A nanobody against N-(5'-phosphoribosyl)anthranilate isomerase

The target is N-(5'-phosphoribosyl)anthranilate isomerase from Selenomonadaceae, an enzyme of tryptophan biosynthesis. The site is a mostly helical patch of its surface, and the binder is a nanobody of 115 residues. All structures and changes in binding described here are computed predictions, with no measurement behind them.

Target sequence: MLVKICGIKTNEAADAVVEGNGDFLGMIFVKGRKRYLDPGLAEGISSKHKSIKKVGVFLDEDLERVNTIADFTCIDYVQLHGHESAEYASKIGLPVIKAFRWHDDFDVEAINKYPCEIVLIESFNKKTNGGTGEVFNWHEAAKEIKMIKKPVLIAGGITEDNIFELKELFPDDNIGVDVSSSLEINNCKSPEKIRSFLKKSKGI

Starting nanobody: QVQLQESGGGLVQPGGSLRLSCAASGSISSIKFMGWYRQPPGKQREWVATIAKNGEIFYADSVKGRFAISRDNAKNTVYLQMNDLKPEDTAVYYCNARSGTSRSWGQGTQVTVSS

Here is the predicted structure of the unmutated complex.
Amino acid sequence: MLVKICGIKTNEAADAVVEGNGDFLGMIFVKGRKRYLDPGLAEGISSKHKSIKKVGVFLDEDLERVNTIADFTCIDYVQLHGHESAEYASKIGLPVIKAFRWHDDFDVEAINKYPCEIVLIESFNKKTNGGTGEVFNWHEAAKEIKMIKKPVLIAGGITEDNIFELKELFPDDNIGVDVSSSLEINNCKSPEKIRSFLKKSKGI
Amino acid sequence: QVQLQESGGGLVQPGGSLRLSCAASGSISSIKFMGWYRQPPGKQREWVATIAKNGEIFYADSVKGRFAISRDNAKNTVYLQMNDLKPEDTAVYYCNARSGTSRSWGQGTQVTVSS
């Protein structure tokens, strides 16, 4: 199972991802977000952690600025988390992770045509009567997600407690996870939680 | 083989200003980024500001609004205008240049902010 740990802001958290054999280390370049990381600090983390794939996360950013930050920070992947067009994505000089929000009108054909190497599916923030949004979204989304012809990362509400349920829904698929907030203590990434999560997730 | 020479450091009172200069020479045509790092007493070197070849500028939050990085392409020189200086800005300031995977550092210039 591929595991991406997102919202990394410190060398100590990055160390934990590497020690736990995480597949991707995510750094957020979206100003105004709680987990935003200054590009110069990101470059410092990249230079110390060359063995792991680094992902830079952007939201509807100017193309030239994305490419400049990507080059400066030495990331390996660009994650587009907004409404970036296929044409925009095709001009990125690195492999692309494209985030899509799951919803009732989910367009698998458009997702399969989008010029990205990895698809990220995040749970939609709508609540339904009678259950948690994350569990409900996975079961409803499973048929459509299985029709995606690229590697898929599932994001939103992933924890040590629910990761087995996700694996049972996708036993034969190349499905991974993207995890952030459940690995935090007081809004800071916890190296201990990262290690614990990776031990469980990489063990299954 | 890029050589970097910093200048303009010194002693200044809190609230004062200094302008640092970094002249680049040697194999400068491939430089993509130039910038400033600083090493406060007893601490690790930390990033301050960077200017890209295409003119894009990045600042650390701790200096944003007080420091301004600029470039004179005719002189192959990068400047750091430091305003409203604080005691915590006391450090050795290093110029940095990067081309591809190669990084070059200057020898540093001391900035001391003290009342």

Numbering runs sequentially along each chain, without an antibody scheme. On the target, Pro39, Gly40 and Glu43 lie in one helical stretch, and Glu64, Arg65, Thr68, Ile69, Asp71 and Phe72 in another. Loops add Lys31, Tyr36, Asp38 and Cys74. The nanobody meets this surface with all three CDRs and some framework, including Trp47. Every edit is to the nanobody, and each candidate is compared with the parent sequence, the best design up to that point.

The first candidate, Glu56Val/Ile57Leu in CDR2, ranks higher and becomes the parent sequence. Glu56 lies against the target's Arg65 and Thr68 and hydrogen-bonds to the latter, whereas valine keeps just a nonpolar contact with Thr68. Position 57 only grazes Arg65 with either side chain. Removing a carboxylate near the target's acidic Glu64 may help, but the two edits cannot be credited separately.

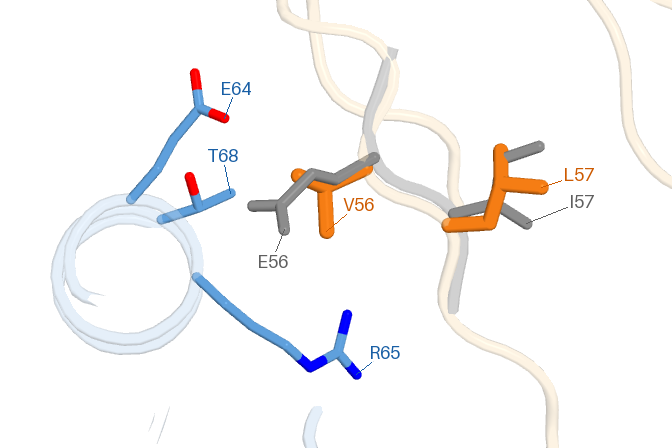
Glu56Val/Ile57Leu beside target Glu64, Arg65 and Thr68, with old side chains in gray, new ones in orange and target residues in blue. The close-ups each come from a single predicted structure, whose polar contacts are dashed; a bond that most other predictions lack is treated as absent in the text.

Tyr59Val, also in CDR2, ranks higher and is carried forward. Both side chains make only glancing contact with the target's Asp38, and the nanobody's neighboring Phe58 loses its contact with Thr68. These contacts do not explain the gain.

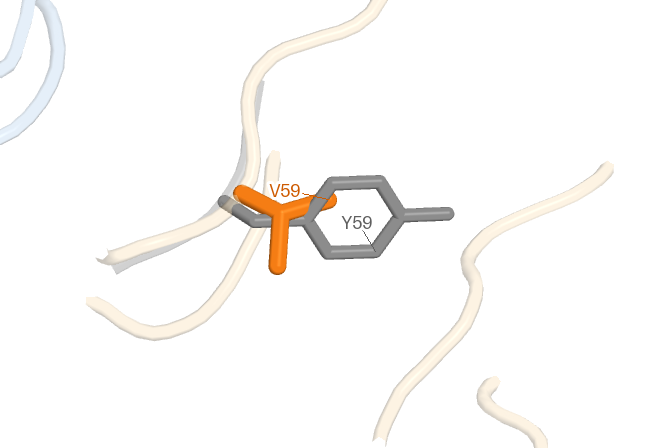
Tyr59Val, with no target residue close enough to be drawn.

With Arg98Leu in CDR3, the ranking is about the same, and the parent sequence stays. Arginine forms a salt bridge with the target's Glu43, hydrogen-bonds to the backbone of Asp71 and Phe72, and rests against Phe72. Leucine retains only that last contact, which suggests that the polar bonds add little net benefit, perhaps because they compete with water.

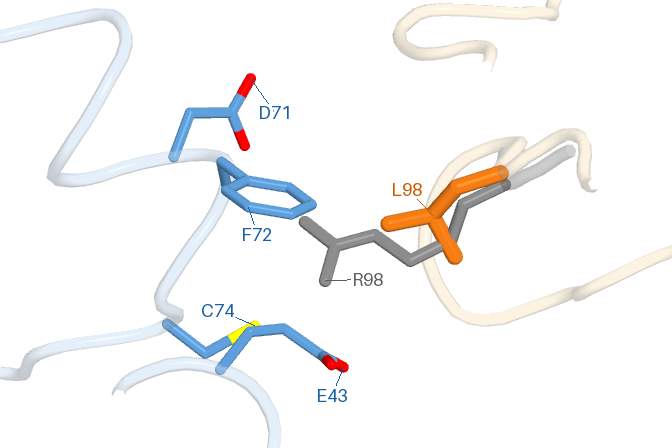
Arg98Leu with target Glu43, Asp71, Phe72 and Cys74.

Phe33Gly in CDR1 ranks far lower. In the parent sequence, the ring covers the target's Thr68, Asp71 and Phe72. With glycine the model cannot place the nanobody reliably, so there are no new contacts to read, but losing the whole side chain probably leaves a gap over Phe72.

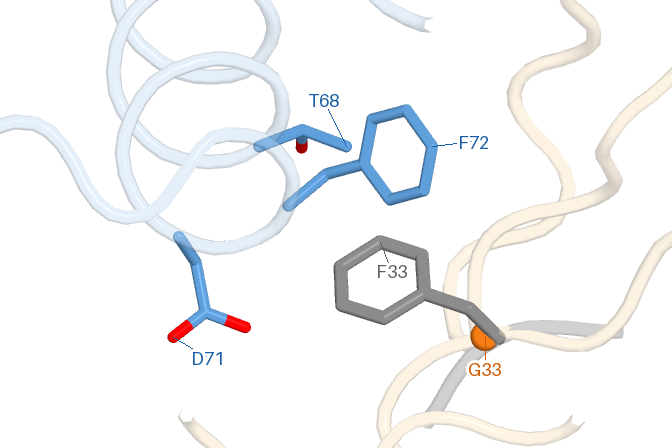
Phe33Gly with target Thr68, Asp71 and Phe72.

Phe33Lys also ranks far lower, and again the binding arrangement is uncertain. Lysine might in principle pair with the target's Asp71, but a flexible, charged chain seems a poor substitute for a flat, nonpolar ring against Thr68 and Phe72.

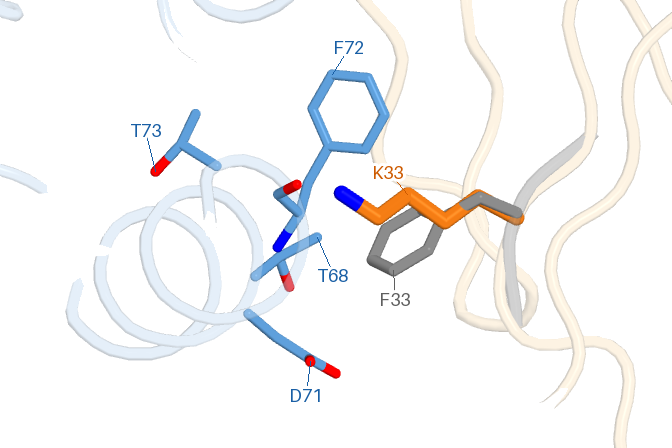
Phe33Lys laid onto the earlier design's pose, with target Thr68, Asp71, Phe72 and Thr73.

Phe58Leu in CDR2 ranks higher and joins the parent sequence. Phenylalanine spreads across the target's Pro39, Arg65, Ile69 and Phe72, while leucine touches only Ile69 and Phe72. Meanwhile the nanobody's Trp47 gains contact with Pro39 and Phe72, and its Asn54 with Glu64. The smaller side chain appears to cover the hydrophobic center while letting its neighbors settle closer.

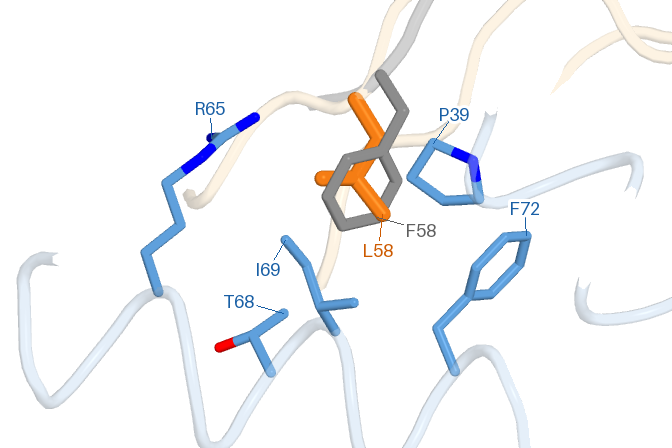
Phe58Leu with target Pro39, Arg65, Thr68, Ile69 and Phe72.

Leu58Trp at the same position ranks lower. The indole reaches the target's Pro39 and Thr68 as well as Ile69 and Phe72, and the nanobody's Val56 picks up Arg65. However, Trp47 loses Pro39 and Phe72, and Val56 loses Glu64. The larger ring probably takes up room that Trp47 uses better.

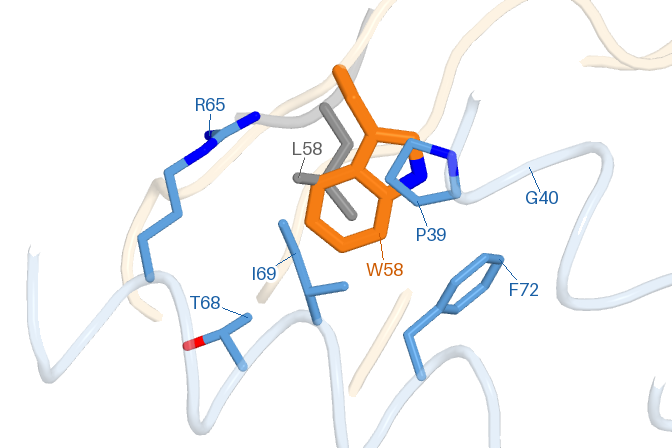
Leu58Trp with target Pro39, Gly40, Arg65, Thr68, Ile69 and Phe72.

Gly100Thr in CDR3 leaves the ranking essentially unchanged and is not kept. Neither residue makes a lasting contact with the target, so the added side chain has no evident partner.

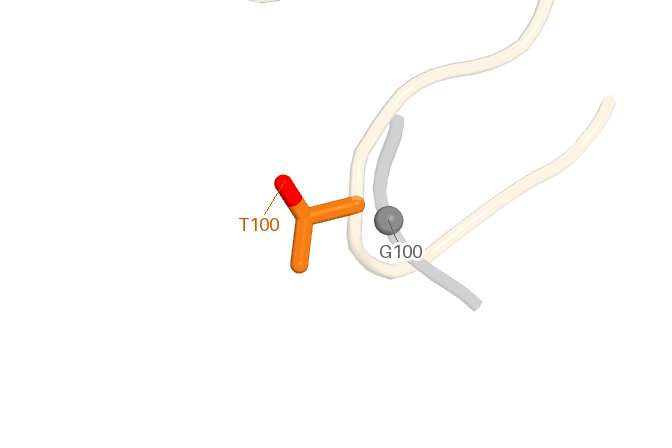
Gly100Thr, with no target residue near enough to be shown.

Back in CDR1, Phe33Trp ranks far lower. The parent's phenylalanine now lies against the target's Asp71 and Phe72. Tryptophan contacts Thr68 and Phe72 and hydrogen-bonds to Asp71, but the nanobody's Trp47 loses Phe72. Together with the glycine and lysine results, this suggests that the position needs the size and shape of phenylalanine, and that a new hydrogen bond does not make up for a poorer fit.

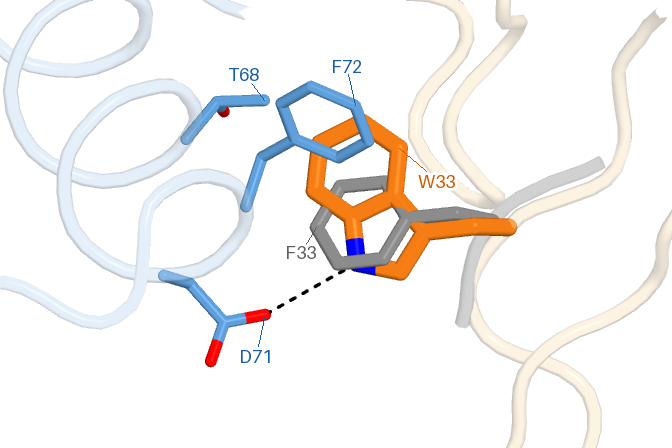
Phe33Trp with target Thr68, Asp71 and Phe72.

The CDR2 pair Val56Ile/Leu58Asp ranks lower. Isoleucine adds the target's Arg65 to valine's contacts with Glu64 and Thr68. Aspartate touches Pro39 and forms a salt bridge with Arg65, but gives up Ile69 and Phe72. Elsewhere on the nanobody, Trp47 loses Pro39 and Phe72, and Asn54 trades packing against Glu64 for a hydrogen bond to it. Lost hydrophobic cover is the likely cost, though neither edit is tested alone.

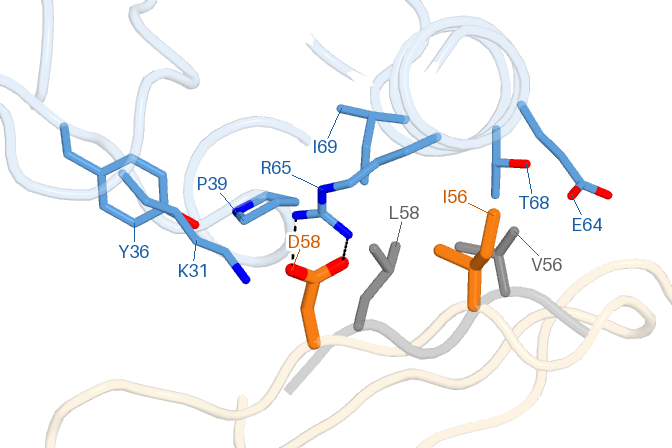
Val56Ile/Leu58Asp with target Pro39, Glu64, Arg65, Thr68 and Ile69 among the residues drawn.

Thr50Asn/Arg98Tyr, spanning CDR2 and CDR3, ranks lower. Asparagine touches the target's Phe72 as threonine does, and the nanobody's Phe33 gains Thr68. Tyrosine loses arginine's salt bridge and backbone hydrogen bonds and only brushes Phe72 and Cys74. Since leucine is tolerated at 98 without those bonds, the cause may be looser packing on Phe72, a more polar residue at 50, or both.

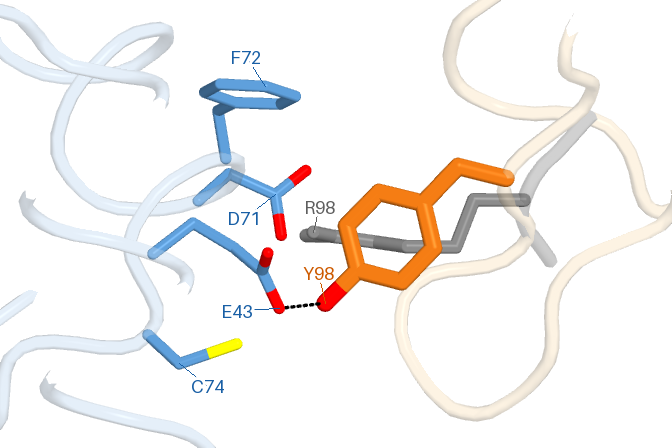
Arg98Tyr with target Glu43, Asp71, Phe72 and Cys74.

Val56Phe/Arg103Ala, in CDR2 and CDR3, ranks lower as well. Phenylalanine keeps the target's Glu64 but exchanges Thr68 for Arg65, and alanine loses the salt bridge to Glu43. The nanobody's Asn54 stops packing against Glu64, and Leu57 loses a backbone hydrogen bond to Arg65. Either a disturbed CDR2 or the missing charge pair could be responsible.

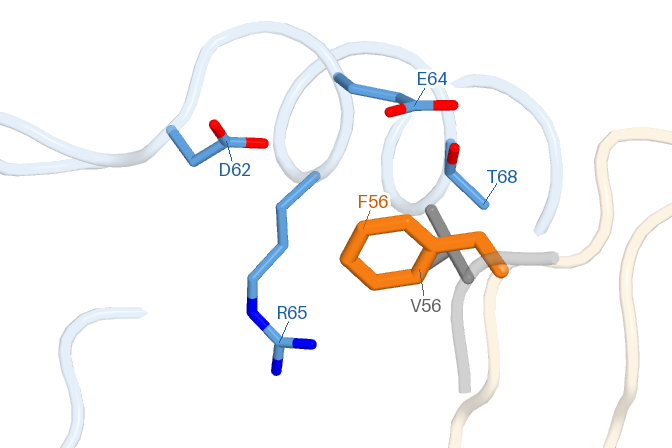
Val56Phe with target Asp62, Glu64, Arg65 and Thr68.

Lys32Glu in CDR1 ranks about level with the parent sequence and is not adopted. The charge reversal removes a salt bridge to the target's Asp71, leaving no stable contact at this position, while the nanobody's framework Asp61 gains a contact with Tyr36. The bridge seems to contribute little.

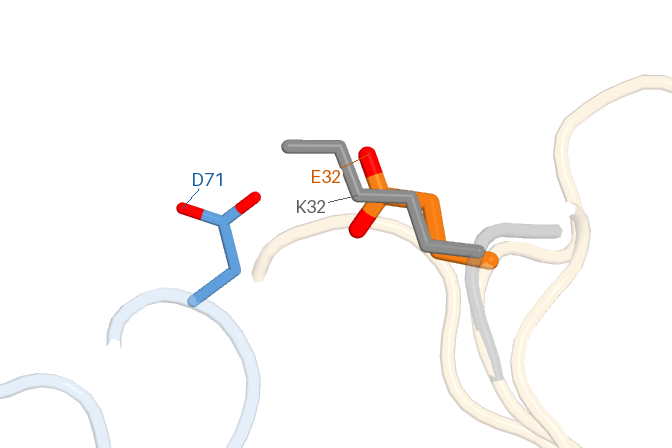
Lys32Glu with target Asp71.

Lys32Arg likewise makes no real difference to the ranking, so lysine stays. Arginine preserves the salt bridge to the target's Asp71. That both charges do equally well fits an exposed position at the rim of the interface.

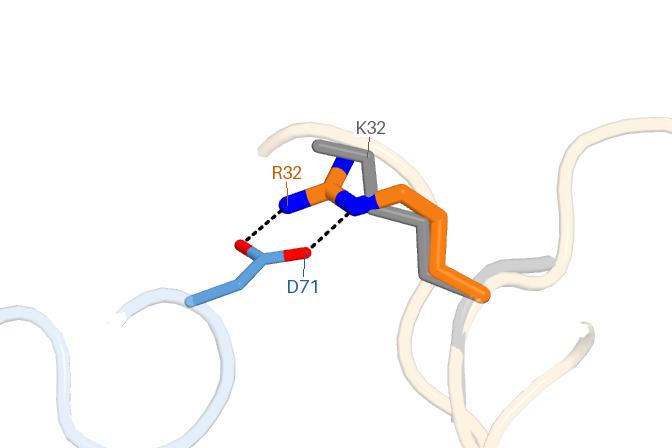
Lys32Arg with target Asp71.

Thr50Phe/Asn54Leu in CDR2 ranks far lower. Position 50 still touches the target's Phe72, but Leu54 loses asparagine's hydrogen bond to Thr68 and hardly reaches Glu64. The nanobody's Phe33 gains Thr68, while Arg98 loses its bond to the Asp71 backbone. Crowding around Phe72 and the loss of a polar anchor are both plausible, and this candidate cannot separate them.

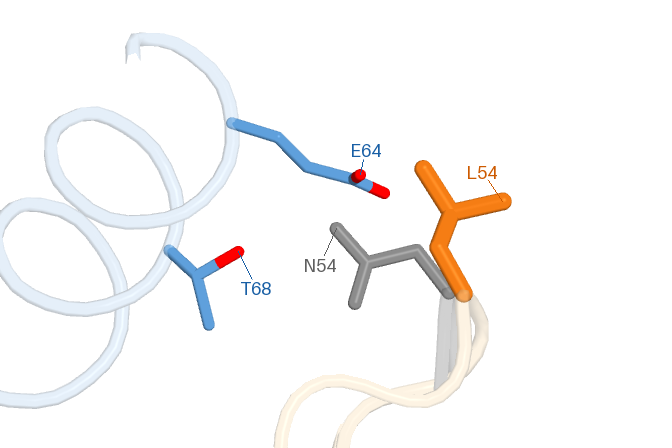
Asn54Leu with target Glu64 and Thr68.

Leu58Asn in CDR2 ranks far lower, and the model finds no dependable placement for the nanobody. Asparagine is close to leucine in size, so its polarity probably ill suits the target's Ile69 and Phe72. Aspartate may fare less badly here because it can pair with Arg65, although that candidate also carries Val56Ile.

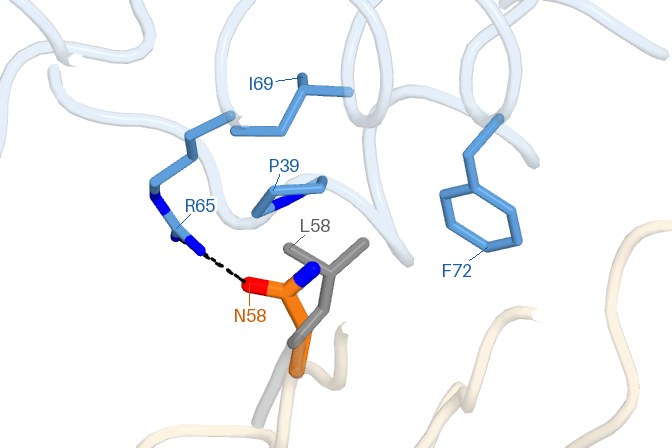
Leu58Asn with target Pro39, Arg65, Ile69 and Phe72.

Ile28Val/Val59Tyr, in CDR1 and CDR2, ranks about the same and is not kept. Position 28 has no persistent target contact either way, and position 59 still only skims the target's Asp38. Restoring tyrosine at no clear cost, albeit with a second edit and a changed residue 58, casts doubt on any specific need for valine.

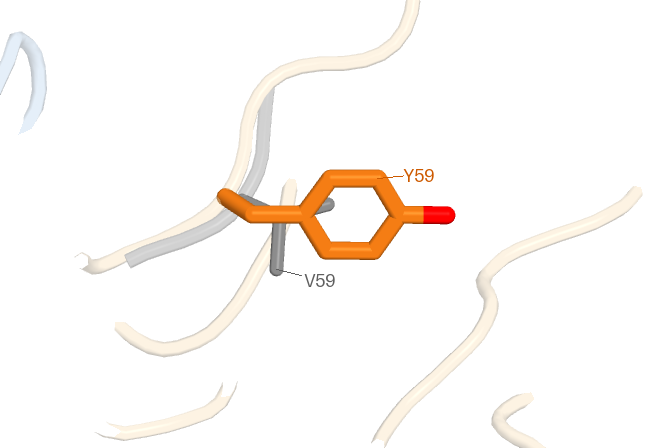
Val59Tyr, with no target residue within drawing distance.

The best design overall is the one reached with Phe58Leu, carrying Glu56Val/Ile57Leu/Phe58Leu/Tyr59Val. It ranks far higher than the starting nanobody, and its interface is predicted with confidence.

Final nanobody: QVQLQESGGGLVQPGGSLRLSCAASGSISSIKFMGWYRQPPGKQREWVATIAKNGVLLVADSVKGRFAISRDNAKNTVYLQMNDLKPEDTAVYYCNARSGTSRSWGQGTQVTVSS

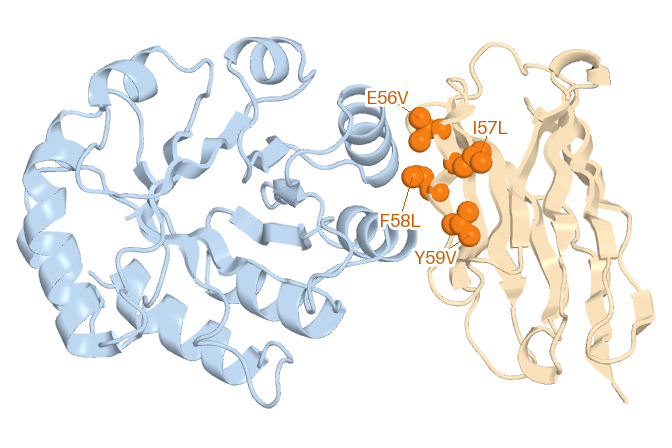
The whole final complex, with the target in pale blue, the nanobody in pale orange and side chains that differ from the start as orange spheres.

The predictions favor a binder that fits closely around the target's Phe72 and the adjoining Ile69 and Pro39. The nanobody's Phe33, Trp47, Thr50 and Leu58 provide that cover, with Arg98 alongside. Position 33 prefers phenylalanine to the smaller, charged and larger residues tried. Position 58 prefers a medium aliphatic side chain that leaves room for Trp47, so bulky rings and polar groups are best avoided there.

Along the target's Glu64, Arg65 and Thr68, the favored arrangement has a compact valine at nanobody position 56, a backbone hydrogen bond from Leu57 and a polar Asn54, with small Thr50 nearby, though the evidence for these comes from paired edits. The salt bridges from Lys32 and Arg98 each appear dispensable, while that from Arg103 is never tested alone. Throughout, the predictions give little reason to add a charge pair or hydrogen bond at the expense of the hydrophobic fit around the target's Phe72.